Recognition of a DUF1905 protein by a helical minibinder

The target is a DUF1905 domain-containing protein from Rhizobiaceae; the sequence used may be one domain of it.

Target sequence: MSATGQVIRFEAEVIRFDGAGGWHAVFLPDDAASEARFFGRPNALGSIAVIVDVNTSSARTSLFPDKQRQSFLLPLNARLRKDAEITAGDRIAVVLTLID

Its binding site is built mainly from strands and loops, and combines exposed hydrophobic side chains with polar and positively charged ones. The binder has 94 residues and meets the site chiefly through its first two helices.

Starting binder: STEAEKRAEKMLADILKEKFKELIIEIKAIAYMAPEDEEDEEIVREIEESFDYVENVRDLINILEKLKKFMESKDKEEAKKAEKIIKELKKVIN

Computed backbone of the complex, before any changes:
């Protein structure tokens, strides 16, 4: 599936969740979340496929709706975090490319 | 089966997918956080894409079994949540 070409850029703080693997994510700030809602093509479960770029590292992942914050959660998997040298509490610059 | 039966089977699967949607989304979000390499990433992506091609309840069960299996070594709590959904779905098809 080709990317739509729509690009969303934002900064966000990396949050560590309690759990077996020490899971990490960012939440989209309001403007970025609005762009994702407007331009994104959610699947049947409401998630939006994206390519995430942080520094020189890239991964295909999805934005997951977060009803509580009225935003999206962007997962940061262990491979991406290792490659981009991301740790909890970091403020990172994120580039998302929406894909169909 | 007939075309009418196939549509009914898909409708039931879609209803059950919607019933468990929020819990499935939670498990999938954590599954996307778990990959340690690109092979893991591909497994999660394949599981995610499979949800778009569910034609009956058995398909939905099979996808959740794959999700549970992936999560067993990554996050046992999430694997248990997937198992709980699977057990409920199996009651529907006997």
């Amino acid at each position: 599936m080709s990317a739509t070409g729509q690009v969303i850029r934002f900064e966000a703080e990396v949050i560590r969740f309690d759990g077996a693997g020490g899971w990490h994510a960012v939440f989209l700030p309001d403007d970025a979340a609005s762009e994702a809602r407007f331009f994104g093509r959610p699947n049947a479960l409401g998630s939006i496929a994206v390519i995430v770029d942080v520094n020189t590292s890239s991964a295909r992942t999805s934005l997951f709706p977060d009803k509580q914050r009225q935003s999206f959660l962007l997962p940061l998997n262990a491979r991406l975090r290792k490659d981009a040298e991301i740790t909890a509490g970091d403020r990172i610059a994120v580039v998302l490319t929406l894909i169909d | 089966s007939t075309e009418a039966e196939k549509r009914a089977e898909k409708m039931l699967a879609d209803i059950l997918k919607e019933k468990f949607k929020e819990l499935i989304i939670e498990i999938k979000a954590i599954a996307y956080m778990a990959p340690e390499d690109e092979e893991d990433e591909e497994i999660v992506r394949e599981i995610e894409e499979s949800f778009d091609y569910v034609e009956n309840v058995r398909d939905l069960i099979n996808i959740l079994e794959k999700l549970k299996k992936f999560m067993e070594s990554k996050d046992k709590e999430e694997a248990k949540k997937a198992e709980k959904i699977i057990k409920e779905l199996k009651k529907v098809i006997n």

All structures and outcomes here are model predictions; none comes from an experiment. Each design is made from the best design so far and compared with it, and its mutations, always in the binder, are carried forward only where stated.

Design 1. In Pro35Gln + Glu41Trp, the loop proline lies against target Asn77 and makes backbone hydrogen bonds to Ala78 and Arg79, while the glutamate hydrogen-bonds to Asn77 and forms a salt bridge with Arg79. Under these mutations, predicted affinity goes down sharply. No reliable pose emerges. Trading a charge pair for a bulky ring is a plausible cause, though the loop change may contribute.

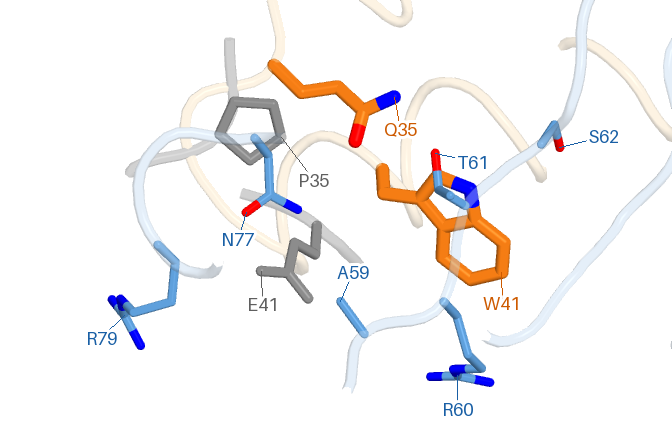
Pro35Gln + Glu41Trp near target Asn77 and Arg79, with old side chains gray, new ones orange and target residues blue. Throughout, dashed lines are the polar contacts of just the one model drawn; the text goes by what most predictions agree on, which may be fewer bonds.

Design 2. Tyr32Arg + Phe51Leu + Asp52Tyr replaces a tyrosine resting on target Thr61, Ser62, Phe64 and Pro75, a phenylalanine against target Leu45, and an aspartate grazing target Asn43 and Ala44. Carrying these mutations, the binder is predicted to be far weaker. The model cannot place it with confidence, so no contacts are available to divide the blame.

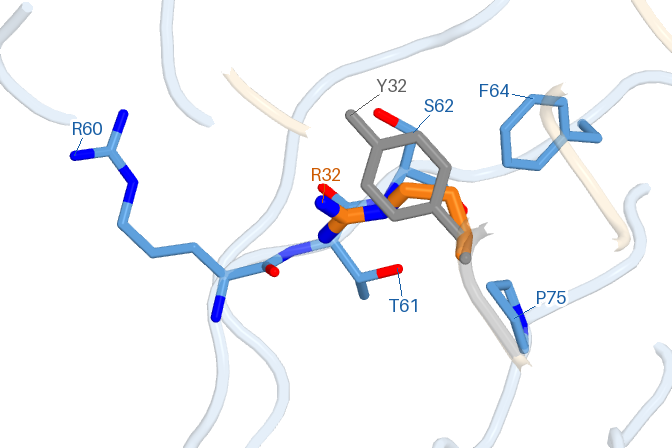
Tyr32Arg, laid onto the earlier design's pose, with target Thr61, Ser62, Phe64 and Pro75.

Design 3. Ile30Leu + Asp75Asn alters two residues that touch target Trp23, the aspartate also through a hydrogen bond. With this pair, the binder's modelled hold loosens. Both new residues still meet the ring, but Asn75 bonds to the target's Ala20 backbone instead, and binder Glu48 loses its bond to target Asn43. A carboxylate may be the better partner for the tryptophan's NH.

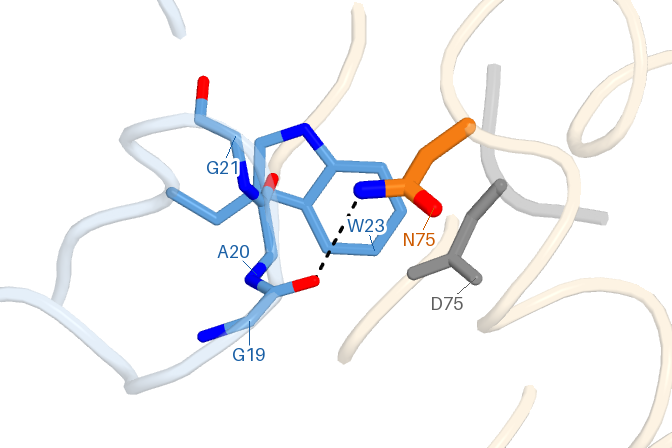
Asp75Asn with target Ala20 and Trp23.

Design 4. Lys21Val + Ile30Tyr changes the binder's contacts with target Leu45 and Trp23, respectively. If the binder undergoes these mutations, its complex is expected to form less readily. Val21 hardly reaches Leu45, while Tyr30 still lies against Trp23. Lost reach or a poorly fitting ring could be responsible.

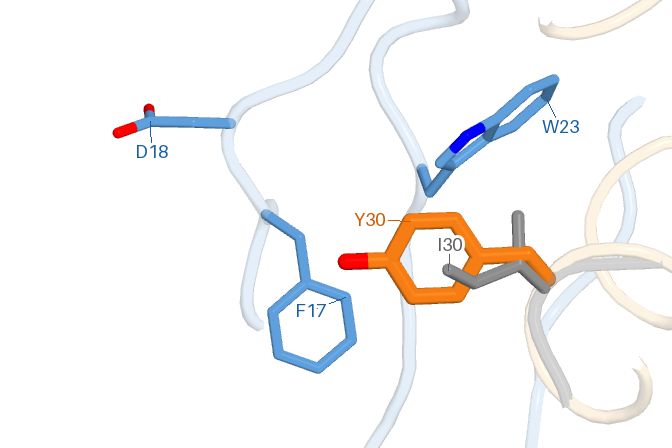
Ile30Tyr with target Phe17 and Trp23.

Design 5. Glu41Ala + Arg45Ile removes the glutamate bound to target Asn77 and Arg79, and an arginine lying close to the like-charged target Arg60. For this binder, the pair greatly hinders predicted binding. No dependable pose results. Since removing a repulsion ought to help, suspicion falls on the loss of Glu41, which was also replaced in design 1.

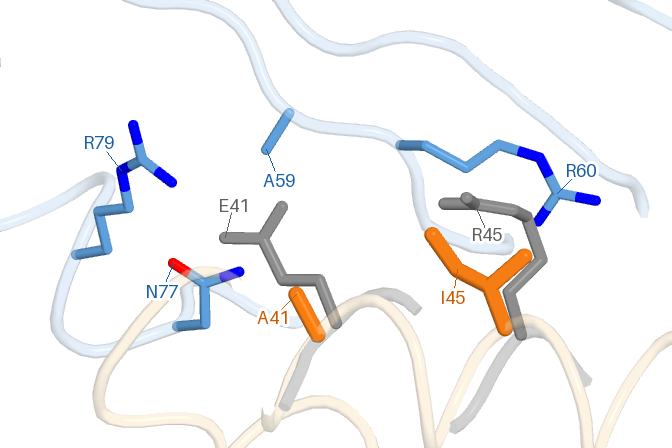
Glu41Ala + Arg45Ile with target Arg60, Asn77 and Arg79.

Design 6. Ile30Ala + Glu49Asp shortens the isoleucine against target Trp23 and a glutamate at the fringe of target Arg60. The computed binding outcome, against the best design so far, is a loss. Asp49 gains a salt bridge with Arg60, but Ala30 loses steady contact with the target, and binder Glu48 gives up its bond to target Ser47. The new charge pair apparently cannot repay these losses.

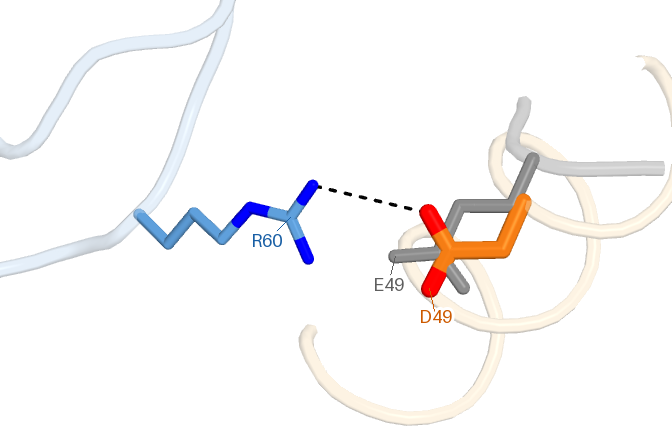
Glu49Asp with target Arg60.

Design 7. Lys17Arg + Arg45Ile changes a lysine touching target Leu45 and the arginine beside target Arg60. Under these mutations, predicted affinity goes up sharply, and both are carried forward. Arg17 keeps the Leu45 contact, and Ile45 settles against Arg60. Replacing repulsion with nonpolar contact is the likely benefit, though Arg17 may share the credit. The contrast with design 5 further implicates the loss of Glu41 there.

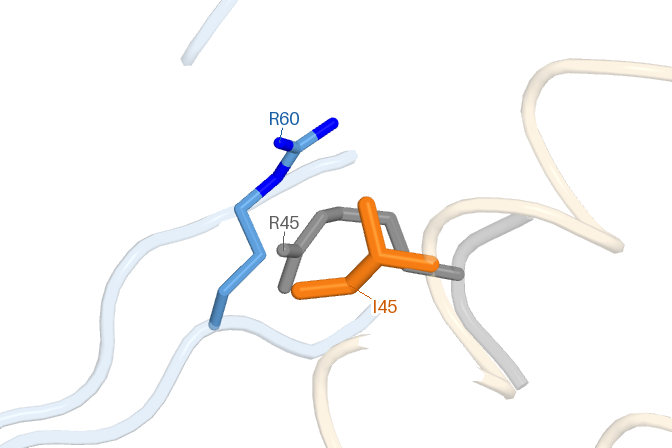
Arg45Ile with target Arg60.

Design 8. Lys28Met + Glu42Lys replaces a lysine lying on target Leu45 and Phe64, and a glutamate with no steady target contact. Carrying both, the binder is predicted to be stronger, and this becomes the best design so far. Met28 rests on Phe64, while Lys42 stays clear of the target. Binder Ile24 now reaches Leu45, and binder Glu22 pairs with target Lys67. An uncharged chain probably suits this hydrophobic patch better than lysine.

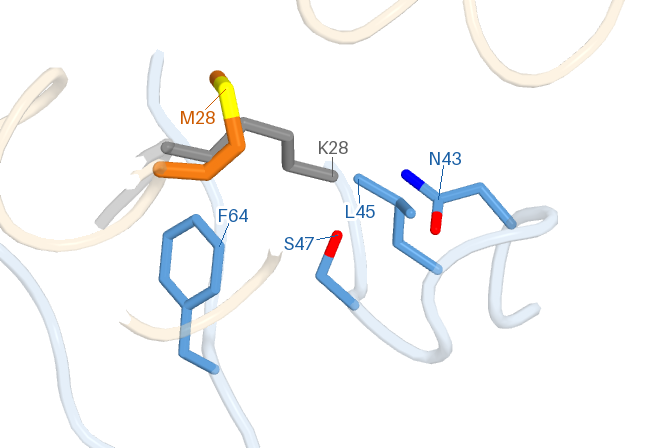
Lys28Met with target Leu45 and Phe64.

Design 9. In Ile25Gln + Glu48Pro, the isoleucine covers target Leu45 and Phe64, and the glutamate hydrogen-bonds to target Asn43, Ser47 and Ser62. With these mutations, the modelled hold loosens greatly. Gln25 bonds to the Leu45 backbone but leaves Phe64, and Pro48 loses the glutamate's hydrogen bonds. Proline may also distort the second helix.

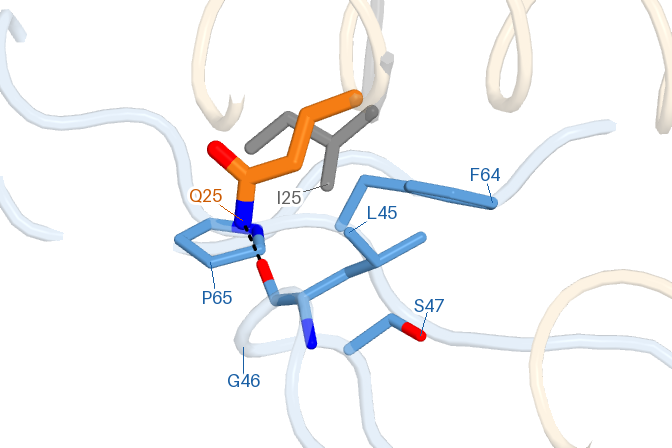
Ile25Gln with target Leu45, Phe64 and Pro65.

Design 10. Lys21Glu + Tyr32His alters the lysine on target Leu45 and the tyrosine on target Thr61, Phe64 and Pro75. If the binder undergoes both, its complex is expected to form about as readily, and the pair is not kept. His32 preserves those contacts and hydrogen-bonds to Thr61. Glu21 only brushes Leu45, suggesting that this contact is dispensable and that Tyr30 was the likelier fault in design 4.

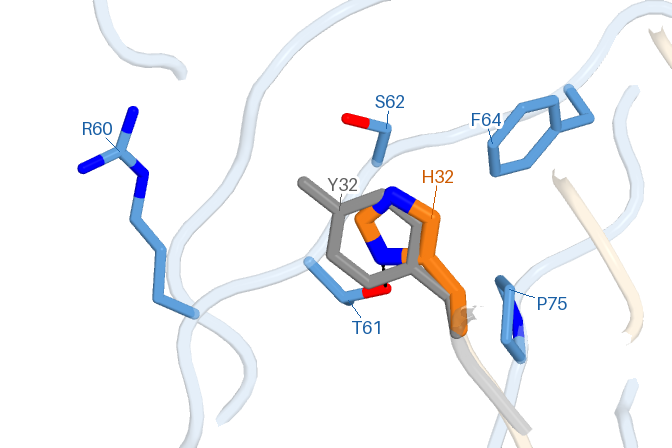
Tyr32His with target Thr61, Phe64 and Pro75.

Design 11. Arg17Gln + Met33Ile + Asp52Ala changes an arginine against target Ala44 and Leu45, a methionine nestled among target Phe17, Trp23, Leu73 and Pro75, and an aspartate bonded to the Ala44 backbone. For this binder, the combination severely hinders predicted binding. Gln17 and Ala52 scarcely meet the target, and Ile33 misses Phe17 and Leu73. A shorter, branched side chain probably cannot fill the methionine's pocket, although all three positions lose contacts.

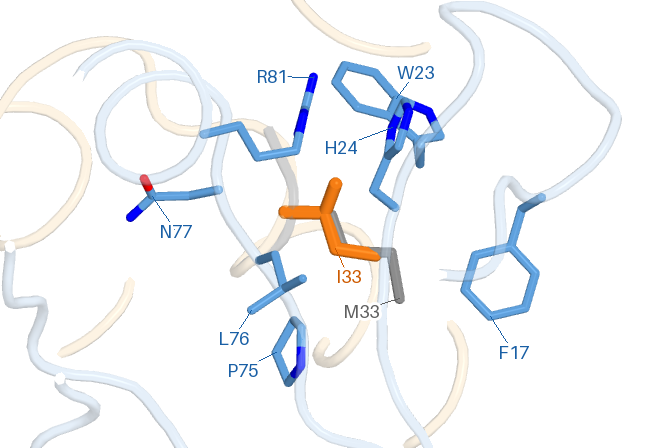
Met33Ile with target Phe17, Trp23 and Pro75.

Design 12. Pro35His + Glu48Tyr replaces the proline bonded to the backbone of target Ala78 and Arg79, and the glutamate bonded to target Asn43, Ser47 and Ser62. The predicted binding outcome is a loss. Tyr48 bonds to the same partners and also touches Phe64. His35, however, lacks the backbone bonds, and binder Glu41 loses its links to target Asn77 and Arg79, which may outweigh the added contact.

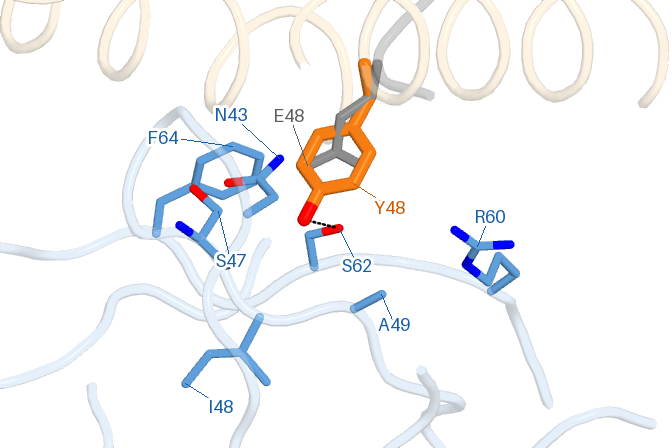
Glu48Tyr with target Asn43, Ser47, Ser62 and Phe64.

Design 13. Tyr32Lys + Ile45Val changes the tyrosine on target Thr61, Phe64 and Pro75 and the isoleucine on target Arg60. Under these mutations, computed affinity holds roughly steady, and neither is kept. Both replacements retain those contacts. Position 32 seems to need no ring and to tolerate positive charge, so charge alone is unlikely to explain design 2.

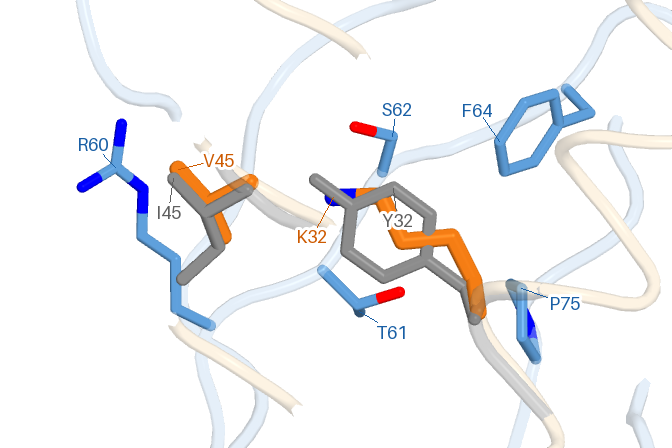
Tyr32Lys + Ile45Val with target Arg60, Thr61, Phe64 and Pro75.

Design 14. Arg17Tyr + Met33Phe puts rings in place of the arginine on target Ala44 and Leu45 and the methionine in the pocket beside target Trp23. Carrying them, the binder is predicted to be much weaker. Both keep their partners, and Phe33 adds target His24 and Ala25, but binder Ala34 and Asp75 lose a contact and a hydrogen bond, respectively, with Trp23. The rigid ring may crowd the pocket and displace its neighbors.

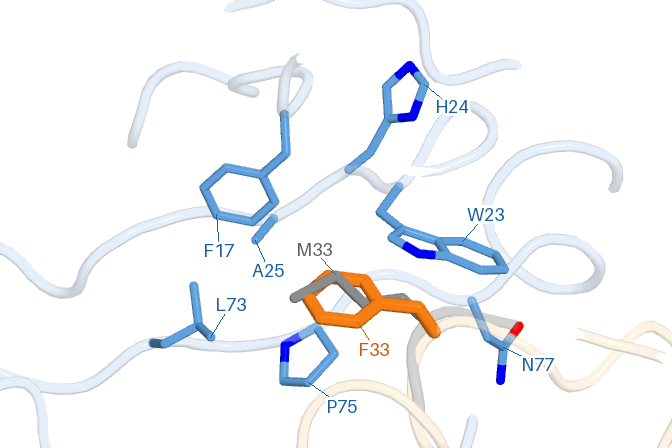
Met33Phe with target Phe17, Trp23, His24, Ala25, Leu73 and Pro75.

Design 15. Glu41Asp + Asp52Glu shortens the acid bound to target Asn77 and Arg79 and lengthens the one bound to the target's Ala44 backbone. With this exchange, the modelled hold loosens. Those bonds survive, but Asp41 no longer lies along Arg79, and binder Pro35 loses its backbone bond to that residue. Length seems to matter as well as charge.

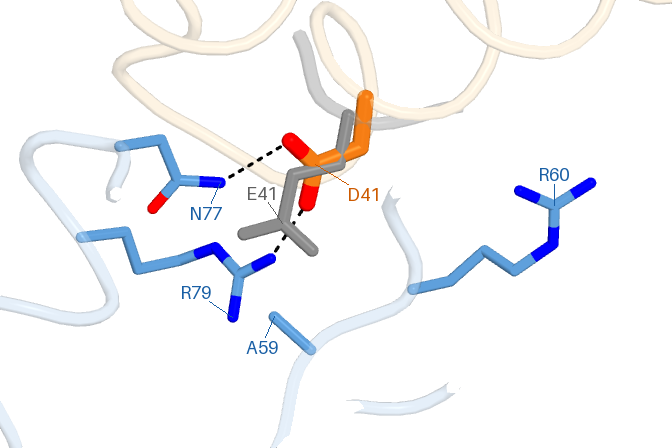
Glu41Asp with target Asn77 and Arg79.

Design 16. Met28Tyr + Met33Trp + Pro35Glu replaces the methionine on target Phe64, the pocket methionine, and the proline beside target Asn77. If the binder undergoes all three, its complex is expected to form far less readily. Tyr28 adds target Leu45, and Glu35 bonds to Asn77 but loses the Arg79 backbone bond. Trp33 abandons target Phe17, Leu73 and Pro75 for His24 and Arg81, while binder Ala34 and Asp75 part from Trp23. Tryptophan is probably too large for the pocket.

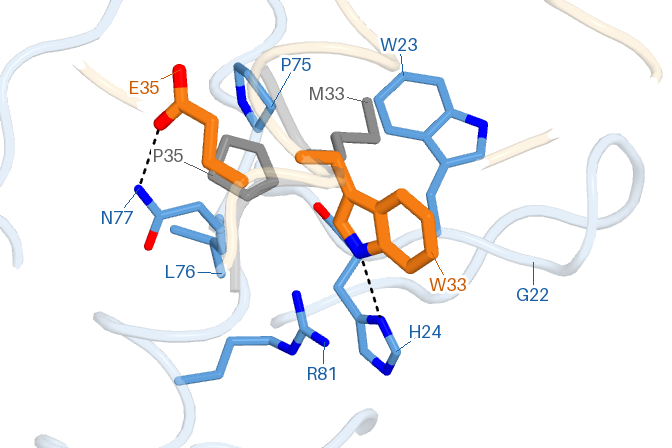
Met33Trp + Pro35Glu with target Trp23, His24, Asn77 and Arg81.

Design 17. Ile15Ala + Pro35Ala + Glu48Arg changes an isoleucine with no steady target contact, the proline bonded to the backbone of target Ala78 and Arg79, and the glutamate bonded to target Asn43, Ser47 and Ser62. For this binder, the combination helps predicted binding, and all three are kept. Arg48 stretches across those three residues and target Ala49, bonding through both side chain and backbone. Ala15 remains out of contact and Ala35 loses the backbone bonds, so the arginine's wider network is the likeliest, though unproven, source of the gain.

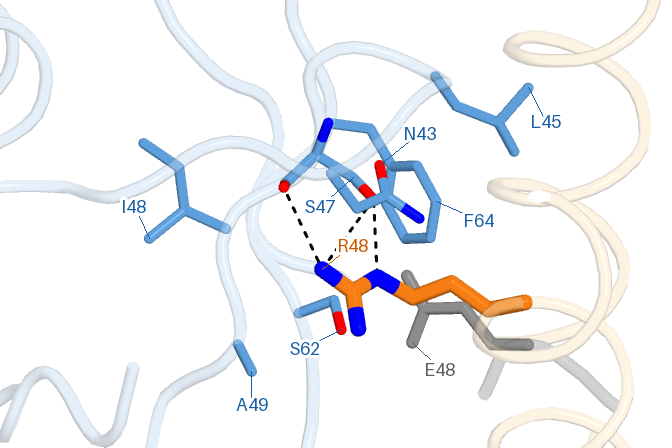
Glu48Arg with target Asn43, Ser47, Ala49 and Ser62.

The best design overall is design 17, which carries Ile15Ala + Lys17Arg + Lys28Met + Pro35Ala + Glu42Lys + Arg45Ile + Glu48Arg. Its interface is modelled with confidence, and its predicted binding is far better than the starting binder's.

Final binder: STEAEKRAEKMLADALREKFKELIIEIMAIAYMAAEDEEDEKIVIEIRESFDYVENVRDLINILEKLKKFMESKDKEEAKKAEKIIKELKKVIN

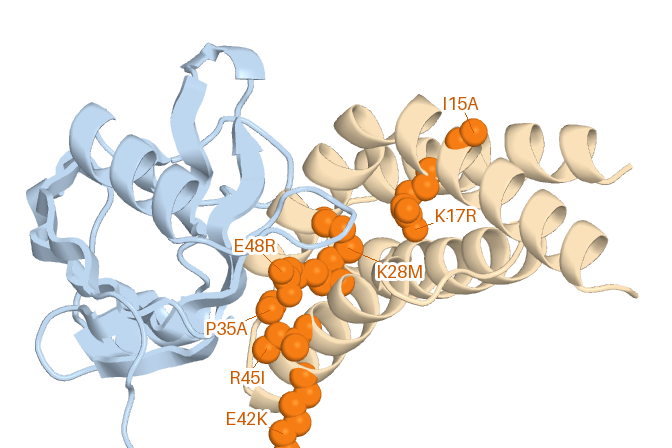
The final complex, with the target pale blue, the binder pale orange and side chains that differ from the start as orange spheres.

Because mutations always came in groups, preferences at single positions are inferences. Along the first helix, the predictions favor hydrophobic side chains of the right shape: Ile25 and Met28 over target Phe64, Ile30 against target Trp23, and flexible Met33 in the adjoining pocket. Every design that replaces Ile30 or Met33 fares worse. Position 32 is more forgiving, accepting tyrosine, histidine or lysine.

Along the second helix, they favor Glu41 for target Asn77 and Arg79, isoleucine or valine at 45 beside target Arg60, and a long hydrogen-bonding arginine at 48 for target Asn43, Ser47 and Ser62. At the edges, they favor keeping Arg17 and Asp52 by target Ala44, and Asp75 by target Trp23. They disfavor positive charge at 45, proline at 48, branched or aromatic residues at 33, and anything larger than proline at 35.